# Minibinder designs against a Priestia megaterium GntR family transcriptional regulator

The target was a GntR family transcriptional regulator from Priestia megaterium.

Target sequence: MKYNQRKKEPIYEQIANYIKQSIIDQRYKENQPLPSLRSLADYLGVNIHTVQKAYNQLEHQGYIYTLRGQGKYIDKCDKANKNIRAEVLKEEILKLFTEILYLGTKSEELSSLVYFSNKIYGKYSKDI

Starting binder sequence: SSPIADAILAYLKGDGQGGYSLEEQLAFYRFLYNFLDELYEHFRKKNKGSKSPLVKRIDRIFRRLLKATKDLIDVLKSMIADEKAQ

Computed backbone of the complex, before any changes:
Amino acid sequence: MKYNQRKKEPIYEQIANYIKQSIIDQRYKENQPLPSLRSLADYLGVNIHTVQKAYNQLEHQGYIYTLRGQGKYIDKCDKANKNIRAEVLKEEILKLFTEILYLGTKSEELSSLVYFSNKIYGKYSKDI
Amino acid sequence: SSPIADAILAYLKGDGQGGYSLEEQLAFYRFLYNFLDELYEHFRKKNKGSKSPLVKRIDRIFRRLLKATKDLIDVLKSMIADEKAQ
Repeated sequence: MKYNQRKKEPIYEQIANYIKQSIIDQRYKENQPLPSLRSLADYLGVNIHTVQKAYNQLEHQGYIYTLRGQGKYIDKCDKANKNIRAEVLKEEILKLFTEILYLGTKSEELSSLVYFSNKIYGKYSKDI
Repeated sequence: SSPIADAILAYLKGDGQGGYSLEEQLAFYRFLYNFLDELYEHFRKKNKGSKSPLVKRIDRIFRRLLKATKDLIDVLKSMIADEKAQ
């Protein structure tokens, strides 16, 4: 795996996303051990703390777990837990989008956002 | 008013009621992410260097919204992969 420094994302997020996509694509077996922090950092040519941040994000999101003294492992959440997580995320998205719309109607700083959204409407109208 | 914003809001309210396939959901949230990312880029360019507390608040909301949408896309992809692997 290689990271791309020209992307907007921090390097640790790029690493986490690559591993996450591999897990989603079923390239790992459940409970498969991940490379050590040092091994992956050496392979990628990045600071060991960058790999640690990536692994921490994956663990927080439920894609890997830690066995103390043994390392980190692939965690394939069951379907029910994924459904619950999806619904929580949908609720958050609705709340945050609604808040931006509200602030857009009450703020001169955001008046150009409303105008710009209409300008690009045709580009995205088929996806709705 | 913004017709695209109204359409997005209607989808978000309706999606909580079910009735969309996983593939339809994934397509919508991919669209939403791309639309929001383009809006956020415009917002950032327009407000570059601003020290306004309101601009900072909106920037934080945009970042949270983009992150939540990306995370949902990943969950939906995983759920679709589970169905294909049965």

All structures here were predicted, and every binding outcome was computed from their interfaces rather than measured.

## Design 1: F31M and I61T

With F31M and I61T, predicted binding was unchanged from the starting design. In the binder's third helix, Met31 met the target's Tyr124, Asp127 and Ile128, just as Phe31 had. In its fourth helix, the smaller Thr61 kept isoleucine's contacts with target Leu96, Glu99 and Ile100 and added a hydrogen bond to Glu99. The starting sequence remained the working design.

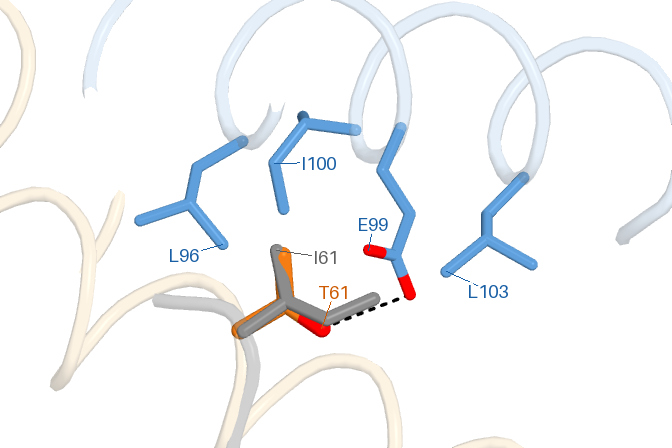
I61T beside Leu96, Glu99, Ile100 and Leu103, with the old side chain in gray, the new one in orange and target residues in blue. Each close-up shows one of several predicted models, with close polar atoms joined by dashes; the text counts only contacts that most of the models share.

## Design 2: A5F

A5F, in the binder's first helix, brought neither a predicted gain nor a loss. Alanine had touched only target Leu101, whereas the ring also reached Phe97, Val114 and Ser117. Other contacts dropped away, including binder Ser1's backbone hydrogen bond to target Asn118, which may have offset the wider coverage. Ala5 stayed.

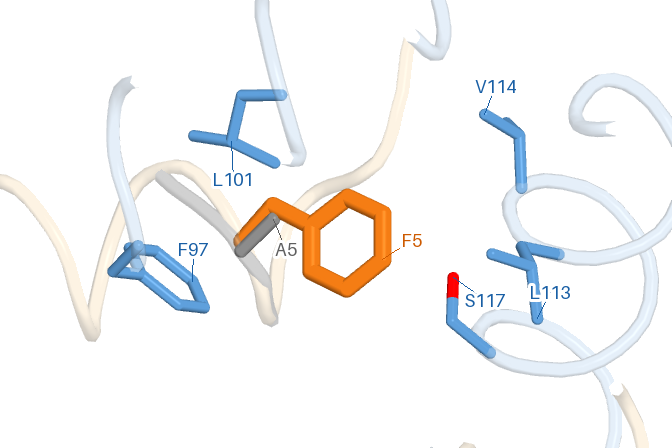
A5F with target Phe97, Leu101, Leu113, Val114 and Ser117.

## Design 3: N34Q and I61T

Pairing N34Q with I61T left predicted binding where it was. In the third helix, the longer Gln34 settled against target Tyr124, which asparagine had only grazed, and Thr61 again hydrogen-bonded to target Glu99. Binder Glu38, however, lost contact with target Phe116 and Ile120. Neither change was kept.

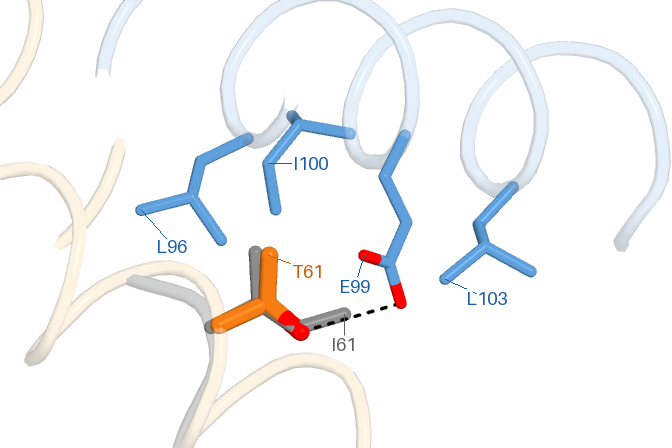
I61T among target Leu96, Glu99, Ile100 and Leu103.

## Design 4: Y29S and N34D

The design with Y29S and N34D performed on a par with the working design in silico. Tyr29, in the third helix, had rested on target Lys90 and Ile93, and the short serine found no lasting partner. Asp34 made fuller contact with target Tyr124 than asparagine had. The tyrosine may have been dispensable, or its loss compensated. Both changes were set aside.

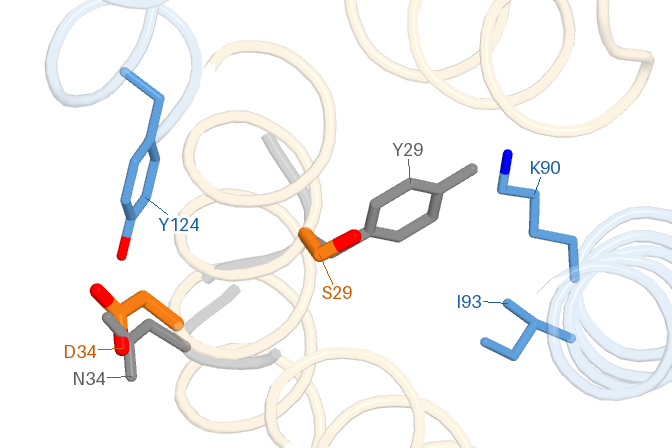
N34D and Y29S with target Lys90, Ile93 and Tyr124.

## Design 5: D74F

D74F improved predicted binding. Asp74, in the fourth helix, had touched target Ile24 and formed a salt bridge with Lys20. Phenylalanine gave these up and lay across Asn17, Lys20 and Gln21. Polar side chains have carbon-rich stems, and a broad ring covering them was plausibly worth more than the ion pair. Binder Lys67 also gained a salt bridge to target Glu13, and binder Arg44 reached target Lys8. This became the working design.

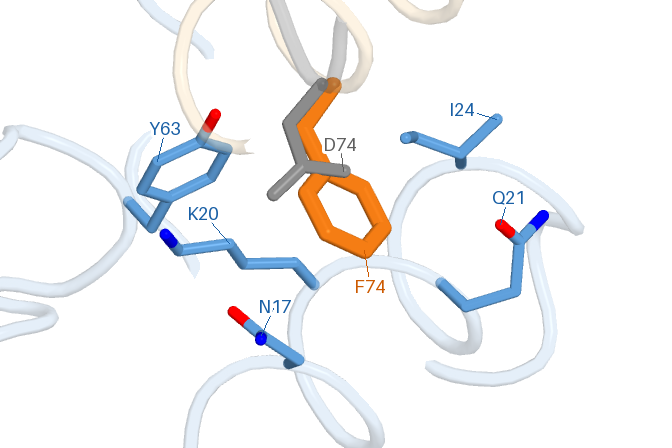
D74F near target Asn17, Lys20, Gln21, Ile24 and Tyr63.

## Design 6: Y40F and L65R

Y40F with L65R produced a large predicted loss, and the binder could no longer be placed reliably on the target. Tyr40, in the third helix, had touched target Lys8, while Leu65, in the fourth, had nestled among target Ile93, Leu96 and Phe97. Forcing a charged arginine into that hydrophobic patch seemed a likelier cause than removing a hydroxyl, but neither change was tested alone. Both were discarded.

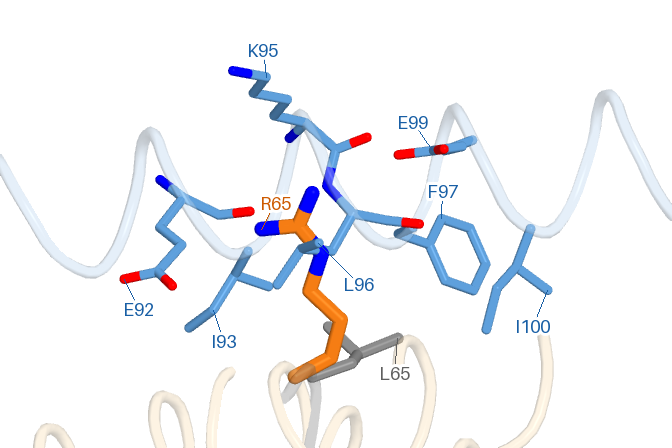
L65R laid onto the earlier design's pose, with target Glu92, Ile93, Lys95, Leu96, Phe97, Glu99 and Ile100.

## Design 7: K46E and R64L

K46E and R64L together underperformed in silico. Glu46, in the third helix, only brushed target Ser112, as lysine had, and Leu64, in the fourth, retained arginine's contact with target Leu96. These contacts did not explain the loss. Both changes made the binder less positive, and its Arg44 and Lys67 lost packing against target Lys8 and Glu13, respectively. The pair was dropped.

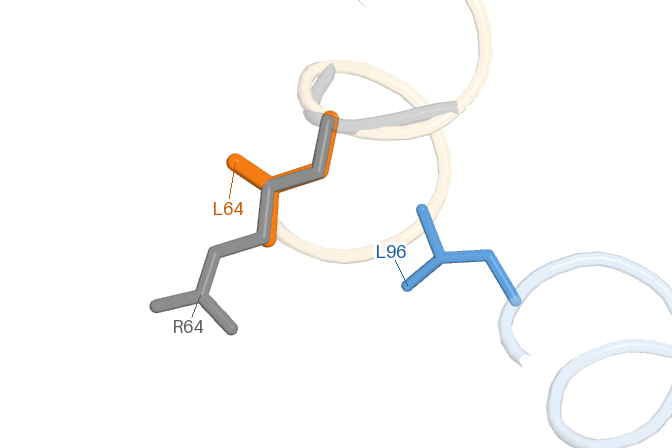
R64L next to target Leu96.

## Design 8: F74K

The F74K design was predicted to bind more weakly. Lysine held no consistent target contact where the ring had covered Asn17, Lys20 and Gln21, and its charge may have been unwelcome near Lys20. Several binder contacts with target Lys8 also disappeared. A new salt bridge from binder Asp71 to target Arg85 evidently did not compensate, and Phe74 stayed.

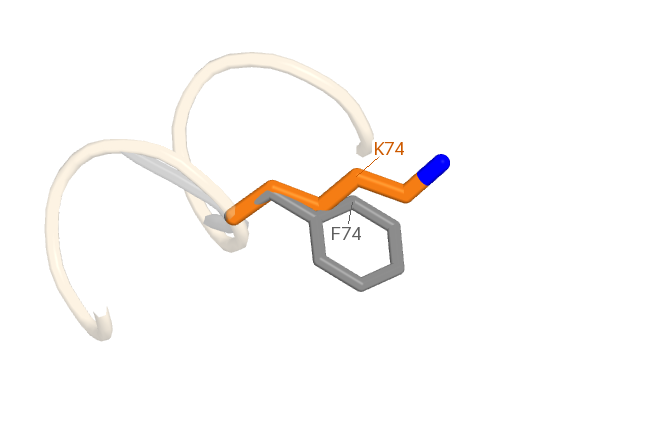
F74K with the old binder laid onto the new pose, where no target residue was close enough to be drawn.

## Design 9: I4F and L39P

Predicted binding held steady with I4F and L39P. In the first helix, Phe4 kept target Tyr121 but lost isoleucine's contacts with Ser117 and Ile128. Pro39 retained target Leu113 and Phe116 while losing Ser117. Proline usually strains a helix, so its apparent tolerance within the third helix deserved caution. Neither change was adopted.

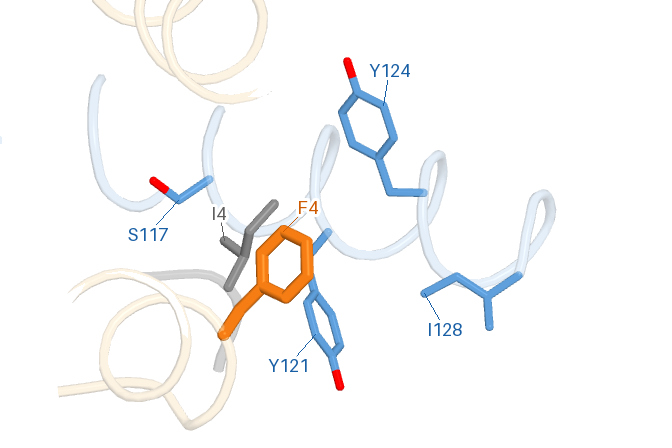
I4F with target Ser117, Tyr121, Tyr124 and Ile128.

## Design 10: F74I

F74I reduced predicted binding. Isoleucine reached target Lys20 but missed Asn17 and Gln21, and binder Lys77 lost its hydrogen bond to Gln21. Alongside the aspartate and lysine results, this suggested that hydrophobicity alone was insufficient and that the breadth of the ring mattered. The working design kept Phe74.

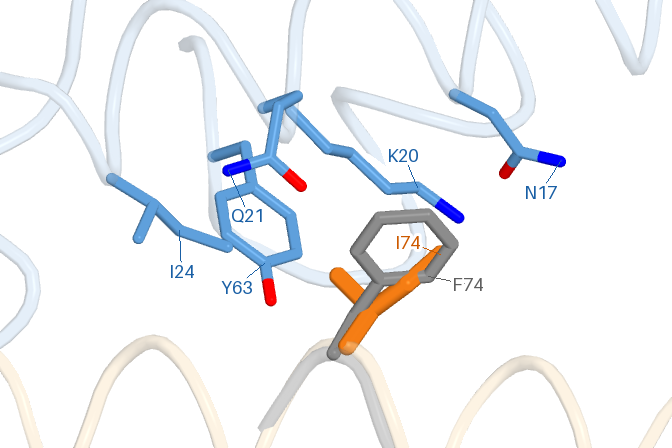
F74I near target Asn17, Lys20, Gln21, Ile24 and Tyr63.

## Design 11: K13A and K77M

The design carrying K13A and K77M outperformed the working design in silico. In the binder's first helix, Lys13 had leaned on target Leu94, which alanine scarcely reached. In the fourth, Met77 preserved lysine's contact with target Ile24 but not its hydrogen bond to Gln21. No new contact accounted for the gain. Removing charges beside hydrophobic target residues may have helped, though the two effects could not be separated. Both changes entered the working design.

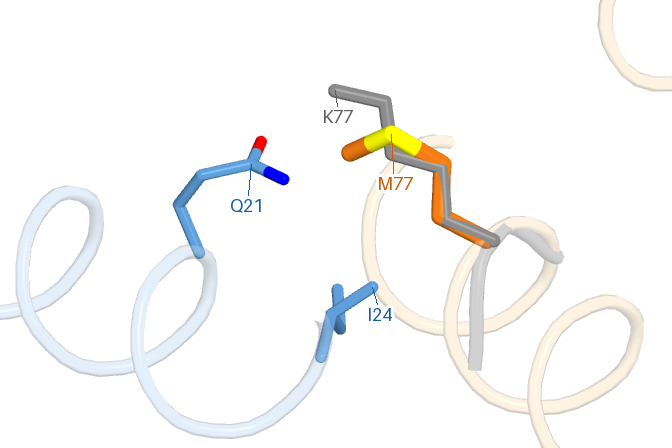
K77M beside target Gln21 and Ile24.

## Design 12: L32M and F62Y

L32M and F62Y made no appreciable difference to predicted binding. In the third helix, Met32 engaged target Ile93 and Phe97, where leucine had only skimmed Ile93. In the fourth, Tyr62 kept phenylalanine's contact with target Ile100 but lost Leu113, perhaps because its hydroxyl suited that nonpolar surface poorly. The effects may have cancelled, and neither change was retained.

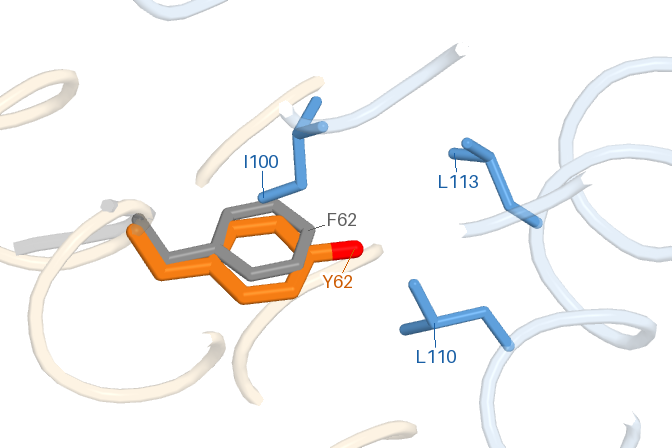
F62Y with target Ile100, Leu110 and Leu113.

## Design 13: I4F and K46F

Combining I4F with K46F left predicted binding unchanged. This time Phe4 kept target Ser117 and Tyr121 and exchanged Ile128 for Asn118. Phe46 sat against target Ser112, which lysine had hardly reached. Meanwhile, hydrogen bonds from binder Ser1 to target Asn118 and from binder Ser2 to target Ser117 were lost. The extra rings were not carried forward.

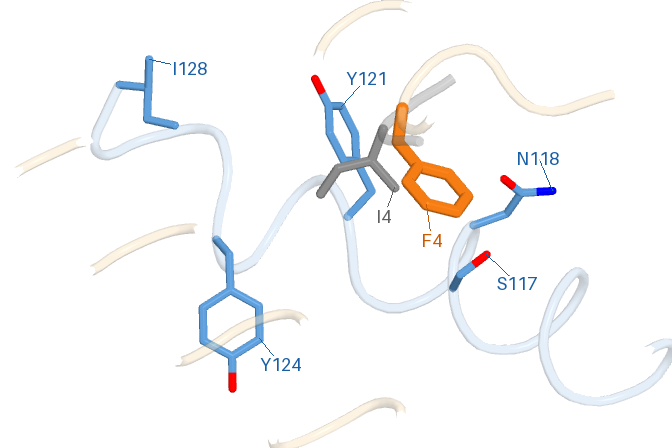
I4F among target Ser117, Asn118, Tyr121, Tyr124 and Ile128.

## Design 14: S1G and N34Q

With S1G and N34Q, the design was predicted to bind about as tightly as before. At the binder's N-terminus, glycine lost serine's backbone hydrogen bond to target Asn118 and stayed only loosely near it and Val114. Gln34 hydrogen-bonded to target Tyr124, against which Asn34 had rested in the working design. This exchange of polar contacts was not kept.

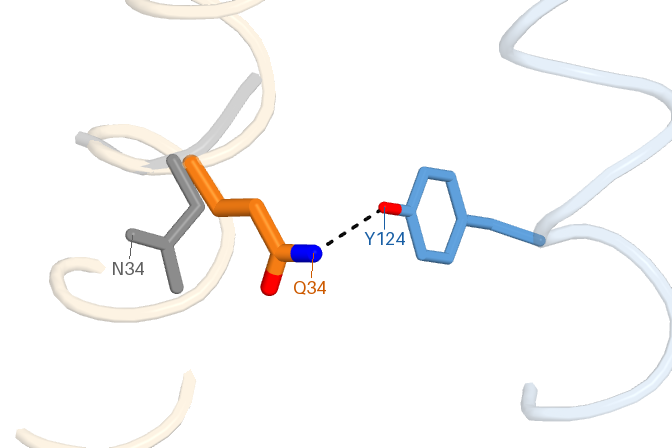
N34Q next to target Tyr124.

## Design 15: F31V and E41Q

F31V and E41Q, both in the third helix, matched the working design in silico. Valine still reached target Tyr124, Asp127 and Ile128, suggesting, as methionine had, that binder position 31 did not require a ring. Gln41 hydrogen-bonded to the backbone of target Arg6, whereas glutamate had lacked a stable partner. The working design stayed as it was.

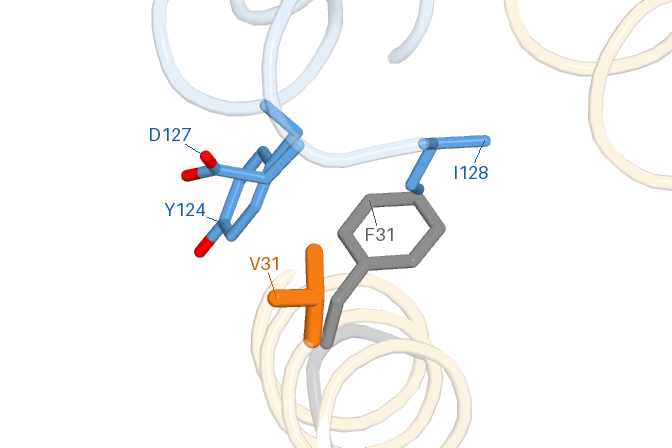
F31V with target Tyr124, Asp127 and Ile128.

## Design 16: K67A and D82Y

K67A and D82Y sharply reduced predicted binding. Each removed a salt bridge from the fourth helix. Binder Lys67 had paired with target Glu13, and alanine made no lasting contact. Binder Asp82 had paired with target Lys82, and tyrosine lay against target Lys79 instead, while binder Val75 also lost target Lys82. The ion pairs probably helped anchor the helix, although their individual shares were unknown. Both original residues stayed.

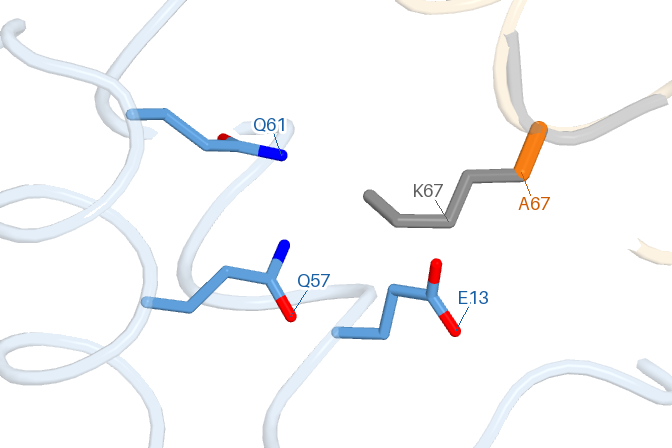
K67A near target Glu13, Gln57 and Gln61.

## Design 17: K46N and I61Y

K46N with I61Y had no net effect on predicted binding. Asn46 turned lysine's glancing contact with target Ser112 into a hydrogen bond. Tyr61 covered target Leu96, Glu99 and Ile100, as isoleucine had, and extended to Leu103. Binder Arg57 lost its salt bridge to target Glu99, possibly offsetting those additions. Neither change was taken up.

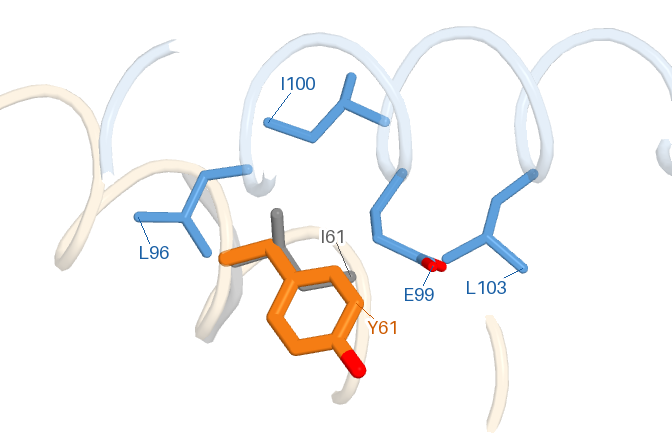
I61Y among target Leu96, Glu99, Ile100 and Leu103.

## The final design: K13A, D74F and K77M

Design 11 was the best overall. It carried K13A, D74F and K77M, had a confidently modelled interface, and was predicted to bind far more tightly than the starting design.

Final binder sequence: SSPIADAILAYLAGDGQGGYSLEEQLAFYRFLYNFLDELYEHFRKKNKGSKSPLVKRIDRIFRRLLKATKDLIFVLMSMIADEKAQ

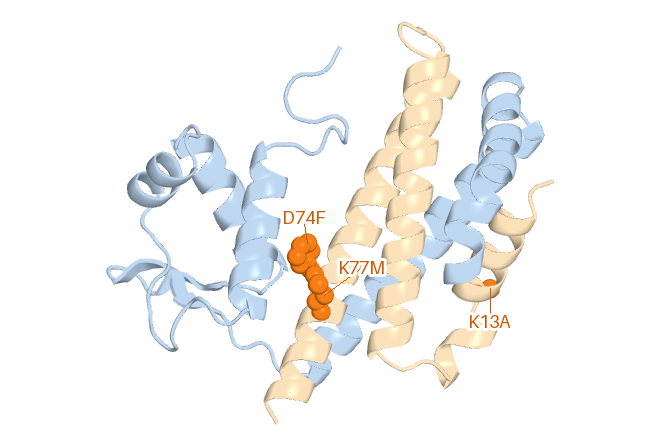
The final complex, with the target in pale blue, the binder in pale orange and side chains that differed from the start as orange spheres.

## What the predictions favored

The predictions favored a hydrophobic core against the target's long stretch from Leu89 to Tyr124. Binder Ile8, Leu9, Leu12, Leu36 and Leu65 surrounded target Phe97, and Leu72 lay over Leu89 and Ile93. Binder Phe35, Leu39, Phe43, Ile58 and Phe62 covered the surface running through target Ile100, Leu110, Leu113 and Ile120. Most of these positions were never varied, so their importance was inferred from the structures.

Outside that core, the clearest predicted preference was for phenylalanine at binder position 74, across target Asn17, Lys20 and Gln21, ahead of aspartate, lysine or isoleucine. Ala13 and Met77 were favored as a pair over lysines. The predictions also supported keeping complementary charges at binder Lys67 and Asp82, opposite target Glu13 and Lys82.

Binder positions 4, 31, 34 and 61 accepted other side chains within paired changes, and added contacts there or at position 5 brought no predicted gain. The changes to avoid were those accompanying predicted losses: replacing Phe74 with lysine or isoleucine, combining K46E with R64L and, most severely, removing the Lys67 and Asp82 salt bridges together or placing arginine at position 65 alongside Y40F.